# Designing a minibinder against a ribonuclease P protein

Target, the ribonuclease P protein component from Synergistaceae: MNFGFSSAVRLRHGWQFDLVFRTGRRETGELVRLLFVERPGSPTLVGVTVGKKTANAAKRTRGRRMMREAFRRLLPWMRDGVWIIASLRESALEKSSVDVYMDIARSLKRRGLMRQDWPGPDWNADKAGRKCA

Starting design, a 90-residue minibinder: MAKRFSAAEQRELERLARENPEELLALFANDPEGARAFVAGFFDSDDPETQRIVAKLKRRYGDEEEMFVDTYLDHPEVLDAFVSIVNWVR

In silico complex, binder last:
Amino acid sequence: MNFGFSSAVRLRHGWQFDLVFRTGRRETGELVRLLFVERPGSPTLVGVTVGKKTANAAKRTRGRRMMREAFRRLLPWMRDGVWIIASLRESALEKSSVDVYMDIARSLKRRGLMRQDWPGPDWNADKAGRKCA
Amino acid sequence: MAKRFSAAEQRELERLARENPEELLALFANDPEGARAFVAGFFDSDDPETQRIVAKLKRRYGDEEEMFVDTYLDHPEVLDAFVSIVNWVR
Repeated sequence: MNFGFSSAVRLRHGWQFDLVFRTGRRETGELVRLLFVERPGSPTLVGVTVGKKTANAAKRTRGRRMMREAFRRLLPWMRDGVWIIASLRESALEKSSVDVYMDIARSLKRRGLMRQDWPGPDWNADKAGRKCA
Repeated sequence: MAKRFSAAEQRELERLARENPEELLALFANDPEGARAFVAGFFDSDDPETQRIVAKLKRRYGDEEEMFVDTYLDHPEVLDAFVSIVNWVR
């Protein structure tokens, strides 16, 4: 059952991936690598990547779930107009969803990509998918 | 780790990516596993021209080369972007 990370918030088209790879800025956390570009006037969009060569299918499925759960909680608090490719590092396959969420949250905050009214990371407060203010 | 293409087939696909990318994209339009296999083979290629392109990609992306490779392995549906970048750095 797939809740909260709809196609409306996903990078879907090749030219979007191309733009992010050609022009994006880097932010590399301990568990997740981010590459992002600002696109004023666009909604914020996320592409999630889990490397195939480093994990079996079950671990890759778990990794994608951890990333989706993190972004489902963070996206309502992110600024608009940001396209991100997020790549789960191999070391993160041994970590919890909370660990992945916290790593991404720190990276987004460091880059000024969170809204000014975001109260800071709180896995449990964001669990139910808070409404945007 | 099953290879789908022989070394000769992989070299021909790599040449097609450079010389007629529209035909390559059409070949894999409904074959995501084939697209994934082609991308994987690209980074292990024995073709000198492909090796030069791989070296340029490595210099361009540095520490993020793994992310680039993993993204196009995990998203075969955007093979067009992979081919575009390959030809852009060439």

The site combined a target helix carrying G14, F17, D18, F21 and R22 with neighboring strands carrying R26, R33, L35 and T49. Binder helix 5 lay across the middle, flanked by helices 4 and 6. Nothing was measured at the bench: all structures and binding effects were computed.

## The target helix and the strands beside it

The first candidate, V78A, was predicted to boost binding. Binder V78, in the loop between helices 5 and 6, had rested against target G14 and F17, whereas alanine made no consistent contact at this stage. The binder shifted, loosening other contacts with that helix while its R60 gained a salt bridge to target D18. The benefit may have come from this repositioning, though the contacts offered no clear explanation. V78A became the working design.

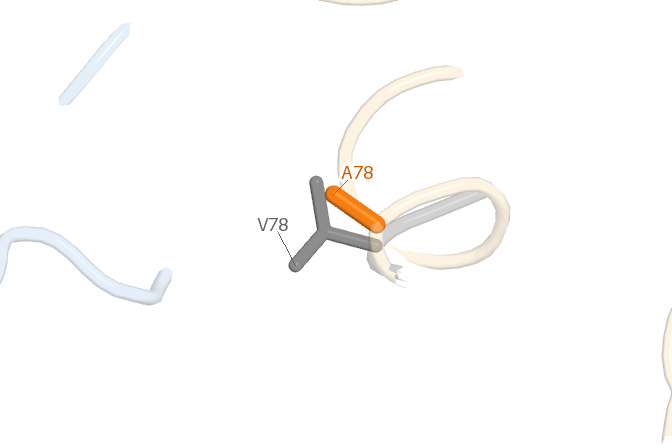
V78A, with the old binder overlaid on the new pose, the old side chain gray and the new one orange; target residues, blue in close-ups, are too distant to appear here. The close-ups each come from a single predicted structure, whose polar contacts are dashed; the text follows the consensus of the predictions, so the two can differ.

With E64F+A81S, computed binding went up. Binder E64, on helix 5, had formed salt bridges with target R26 and R33 and touched L35. Phenylalanine lay against those residues and also L34, a reasonable fit because arginine offers flat and aliphatic surface as well as charge. On helix 6, A81 had only grazed the target, while serine hydrogen-bonded to the backbone of target G14 and D18. The pose shifted again, bringing binder R60 and Y61 into backbone hydrogen bonds with target R26. Neither swap could be credited separately, and both were kept.

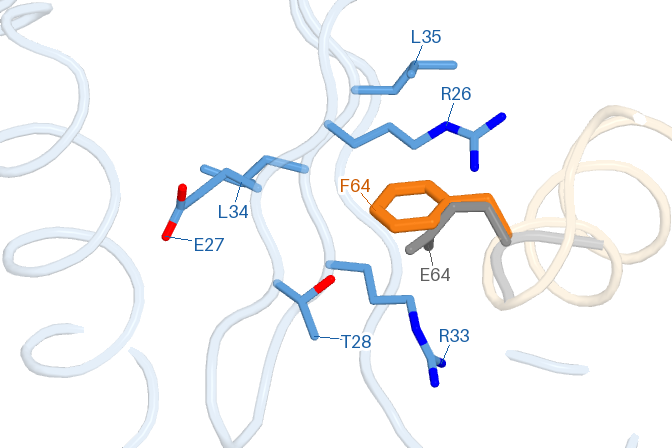
E64F among target R26, R33, L34 and L35, with the old binder overlaid on the new pose.

E66A+L73E left predicted binding about the same. Both helix 5 positions were peripheral: alanine lost E66's glancing contact with target R33 and K53, and E73 only brushed target K52, as leucine had. Placing an acid near a lysine was not enough to make a salt bridge. Neither swap was adopted.

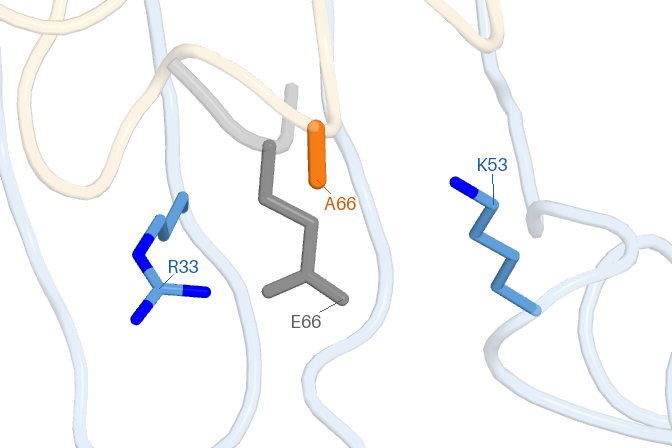
E66A near target R33 and K53.

F64Y+H75Y outperformed the working design in silico. Binder Y64 retained the phenylalanine's packing and added hydrogen bonds to target T28 and the backbone of E27 and L34, making this a suitable spot for a ring with a polar tip. In the loop after helix 5, Y75 did what histidine had done, contacting target F17 and hydrogen-bonding to the V48 backbone. Binder D70 also gained contacts with target T49 and G51. The new hydroxyl at 64 was a plausible contributor, but its effect was not isolated. Both tyrosines entered the working design.

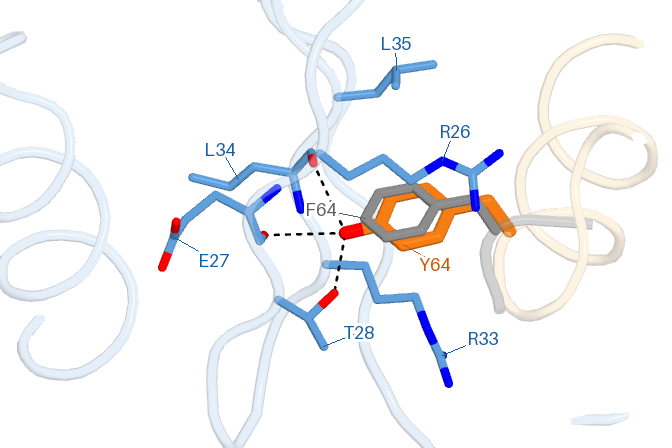
F64Y with target R26, E27, T28, R33, L34 and L35.

Predicted binding was far weaker for Y64Q+S81T. The swaps removed the ring seated on the target strands and added a methyl group where serine had fitted against target G14 and D18. Either could have hurt, but the binder could not be placed reliably, so there were no new contacts to interpret. The candidate was dropped.

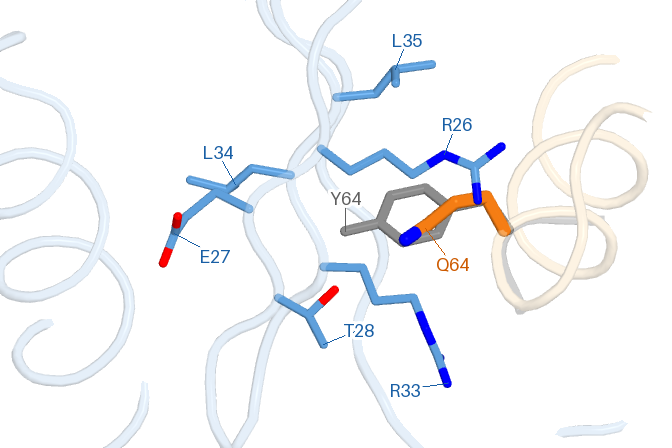
Y64Q near target R26, T28, R33 and L35, with the variant overlaid on the earlier design's pose.

## Around target F21 and across the sheet

M67L made no appreciable difference to computed binding. Binder M67, on helix 5, occupied a largely hydrophobic patch formed by target F21, R33, L34, L35, I85 and S87. Leucine reached all of these except L34, suggesting that a similarly sized nonpolar side chain could do the same job. The working design kept methionine.

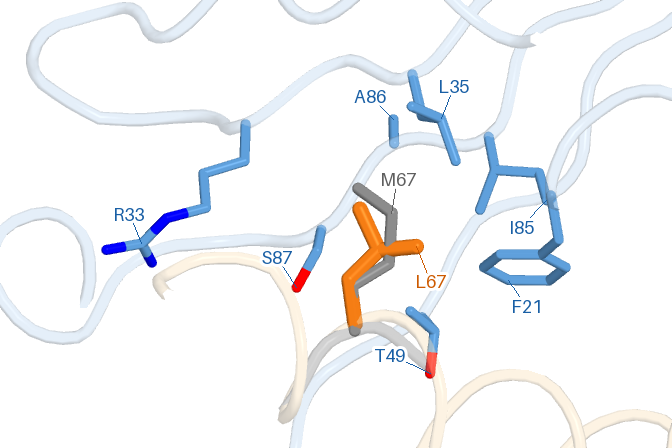
M67L among target F21, R33, L35, I85 and S87.

I85E was predicted to diminish binding. On helix 6, binder I85 had leaned on target D18 and F21. Glutamate formed a salt bridge with target R22, but gave up F21 and brought a negative charge close to D18. Binder Y61 also lost its hydrogen bond to the target F21 backbone. Repulsion and lost packing probably outweighed the new ion pair, and isoleucine stayed.

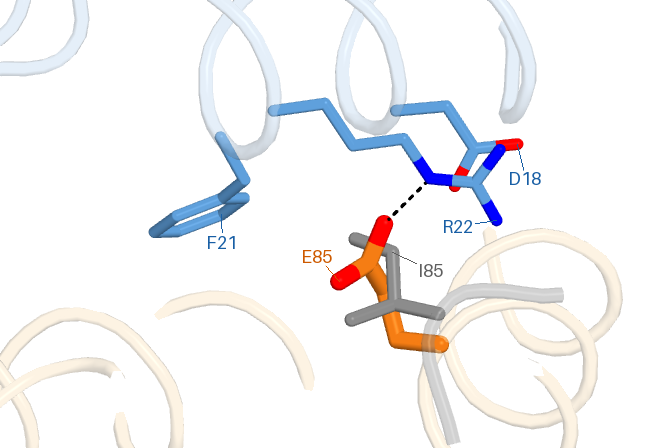
Binder swap I85E beside target D18, F21 and R22.

Y64T+D80L underperformed by a wide margin in silico. The short threonine still touched target R26 and R33, but lacked tyrosine's hydrogen bonds and its contact with target L34 and L35. On helix 6, D80 had merely skimmed target G14, and leucine found no lasting partner. The contacts pointed to position 64 as the likelier cause, without ruling out D80L. Both swaps were discarded.

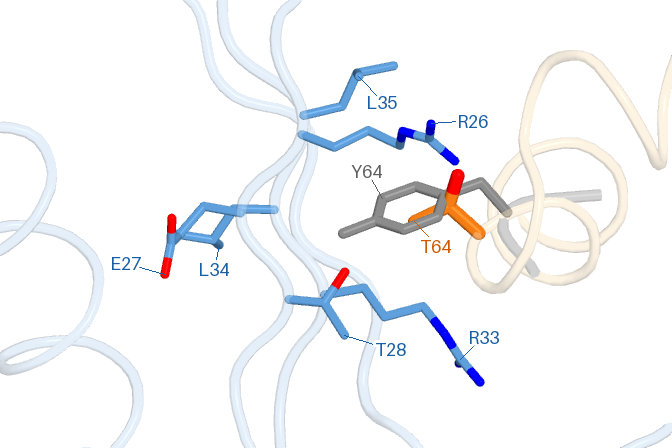
Y64T with target R26, T28, R33, L34 and L35.

For binder I85D, computed binding went down sharply. Like glutamate, aspartate paired with target R22 while sitting close to the like charge of D18, and isoleucine's packing disappeared. Binder R60, Y61 and Y72 lost contacts as well. The shorter acid may have had less freedom to keep its charge away from target D18, which would explain the larger penalty. The working design was unchanged.

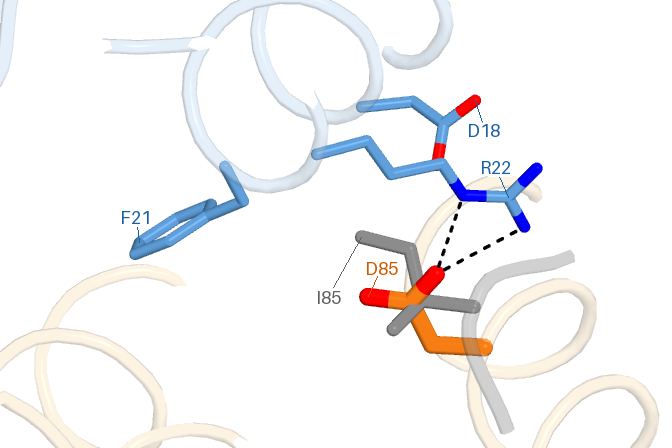
Binder swap I85D beside target D18, F21 and R22.

F68M+Y72L was computed to be strongly unfavorable. These helix 5 aromatics had both covered target F21, with Y72 also reaching F17. Methionine maintained contact with F21, but leucine no longer engaged the target, and binder D63, Y64 and D70 lost contacts along the strands. Uncovering the target's phenylalanines was a likely cost, although the blame could not be divided between the swaps. Both rings were retained.

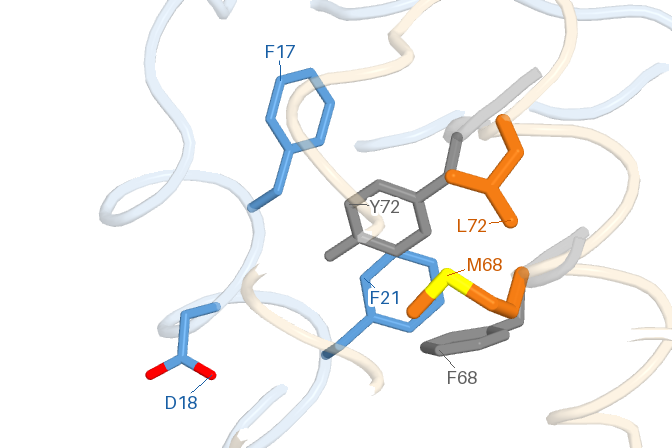
F68M and Y72L facing target F17, D18 and F21.

## The arginine-bearing strands and the T49 edge

M1Q+Y64D was predicted to diminish binding greatly. At the binder's N terminus, glutamine lost the contact M1 had made with target K52. Aspartate at 64 formed a salt bridge with target R26 but reached none of tyrosine's other partners, and binder R60 and Y61 lost their backbone hydrogen bonds to that arginine. Complementary charge seemed a poor substitute for the ring's broad coverage, though M1Q may have contributed. The candidate was set aside.

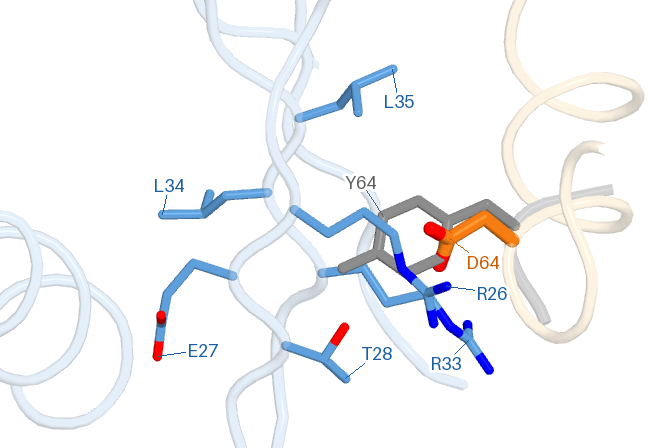
Y64D with target R26, T28, R33, L34 and L35.

Y75M+I85V gave much weaker predicted binding. Methionine stayed against target F17 and reached R12, but lost tyrosine's hydrogen bond to the target V48 backbone. Valine touched target D18 and R22 and no longer reached F21. Each swap thus removed a specific interaction despite supplying a hydrophobic side chain, and either loss could have mattered. Neither was carried forward.

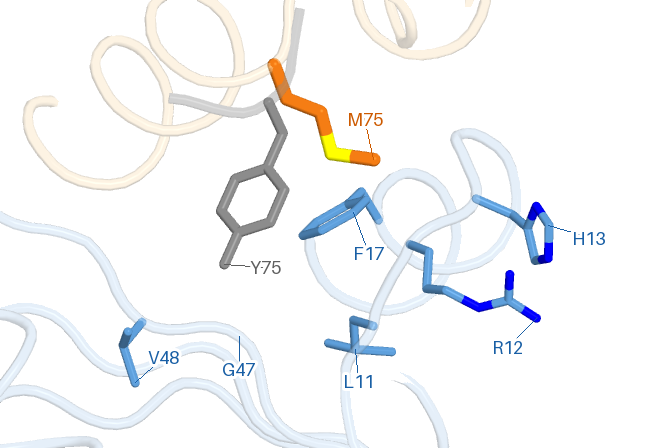
Y75M near target R12, F17, G47 and V48.

Computed binding held roughly level with E66A+D74E. Alanine removed only faint contacts with target K53 and T54. At the end of helix 5, the longer acid at 74 exchanged a hydrogen bond to target T49 for a salt bridge with target R64, while binder D70 also lost its hold on T49. The gains and losses may have offset each other, and the working design stayed as it was.

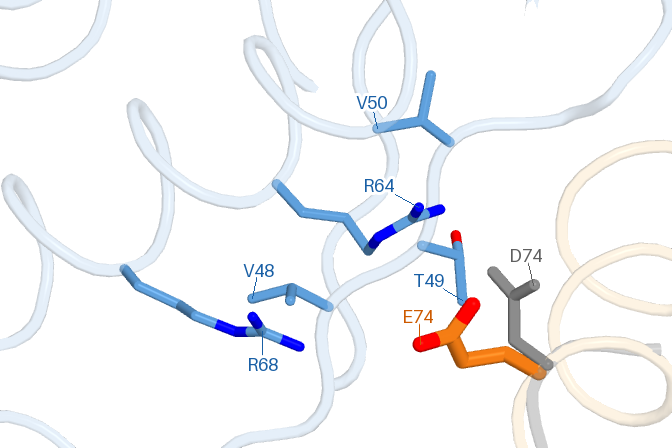
D74E near target T49, V50, R64 and R68.

## Helices 4 and 5 near target R26 and R33

Y61R severely underperformed in silico. On helix 4, binder Y61 had lain against target F21, hydrogen-bonded to that residue's backbone, and used its own backbone to bond with target R26. Arginine lost all of this and put a positive charge beside R26, while neighboring contacts rearranged. A new salt bridge from binder D63 to target R33 apparently could not make up for the repulsion and the missing ring. Tyrosine was kept.

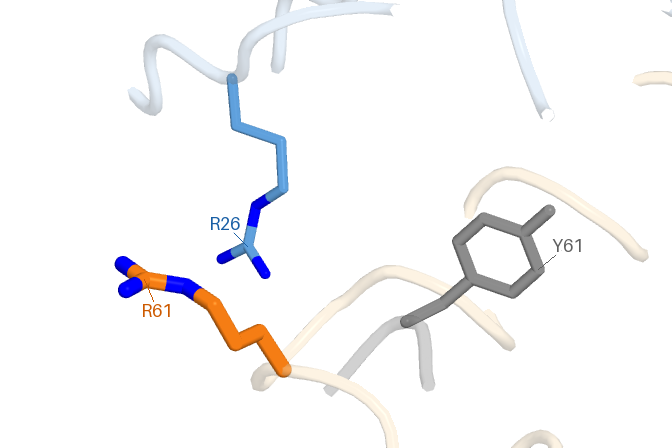
Y61R beside target R26, with the old binder overlaid on the new pose.

With Y64E+M67F, computed binding went down steeply. Glutamate made no stable contact in place of tyrosine, even though it had formed salt bridges in the starting design. Phenylalanine at 67 occupied most of methionine's patch, gaining target T49 but losing F21, and binder D63 and D70 lost hydrogen bonds. Removing Y64 was a likely cause, and the rigid bulk at 67 may have added to it. The pair was rejected.

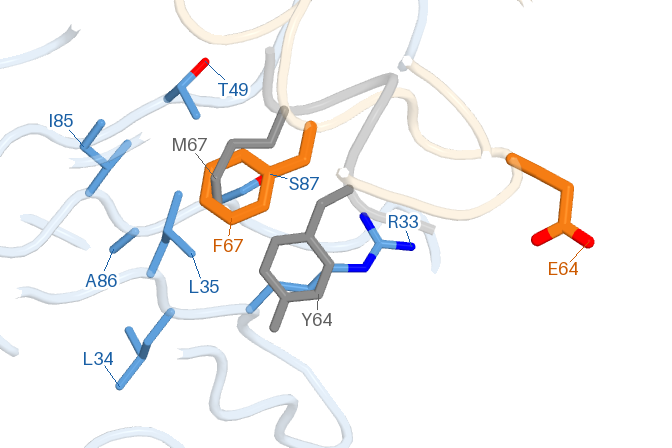
Y64E and M67F with target R33, L34, L35, T49, I85 and S87.

Y64N on its own was computed to be highly unfavorable. Asparagine made only marginal contact with target R26, T28, R33 and L35, reproducing neither the packing nor the hydrogen bonds of tyrosine. Because no contacts were lost elsewhere, this was the cleanest evidence that position 64 mattered, and it suggested that a small polar group could not stand in for the ring. The working design kept Y64.

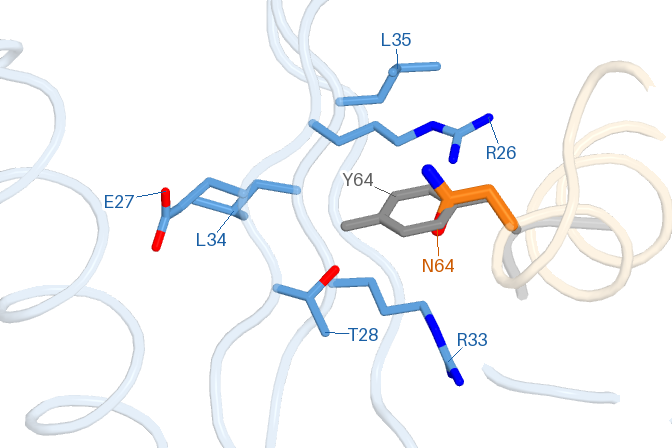
Y64N with target R26, T28, R33, L34 and L35.

R60E+M67L performed about as well as the working design in silico. Reversing the charge at binder position 60, on helix 4, removed a hydrogen bond to the target R22 backbone. The bond from the binder's own backbone to target R26 survived, which may explain the tolerance. Leucine again covered most of methionine's patch. Neither swap was taken up.

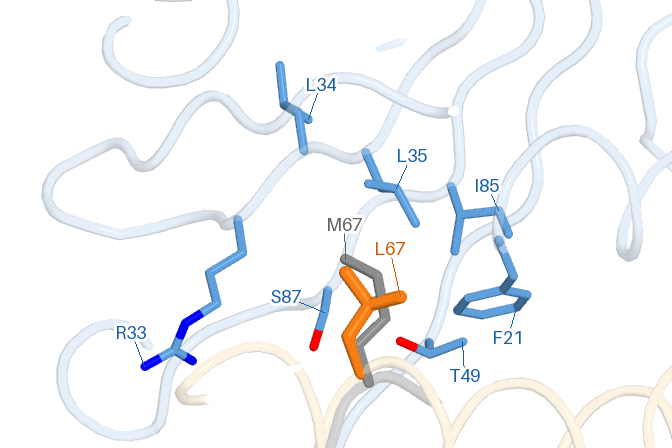
M67L among target F21, R33, L34, L35, I85 and S87.

## The whole interface

The best design overall carried E64Y+H75Y+V78A+A81S relative to the start. Its predicted binding was far stronger, and its interface was modelled with confidence.

Final sequence: MAKRFSAAEQRELERLARENPEELLALFANDPEGARAFVAGFFDSDDPETQRIVAKLKRRYGDYEEMFVDTYLDYPEALDSFVSIVNWVR

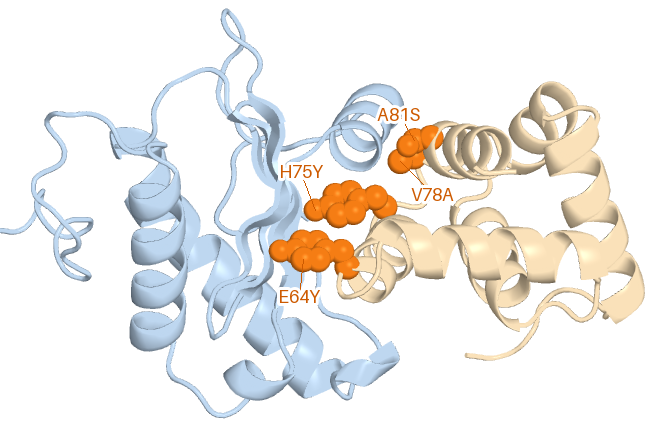
The final complex, with the target pale blue, the binder pale orange and the side chains that differ from the start shown as orange spheres.

The predictions favored aromatic side chains that combined packing with hydrogen bonds to the target backbone. Binder Y64, on the strands around target R26 and R33, and binder Y61, against target F21, had the clearest support from single swaps. Paired swaps also supported keeping binder F68, Y72 and Y75 over target F17 and F21. Binder position 67 accepted methionine or leucine, and position 85 did best with isoleucine reaching target F21. Small residues suited the region near target G14: alanine at 78 and, less certainly, serine at 81. The swaps tried at binder positions 60, 66, 73 and 74 made little difference in their pairings.

The predictions disfavored nonaromatic polar or acidic residues at binder position 64, arginine at 61 beside target R26, and acids at 85 beside target D18. Although the site was rich in arginine, the modelled complexes favored close packing backed by hydrogen bonds over salt bridges gained at its expense.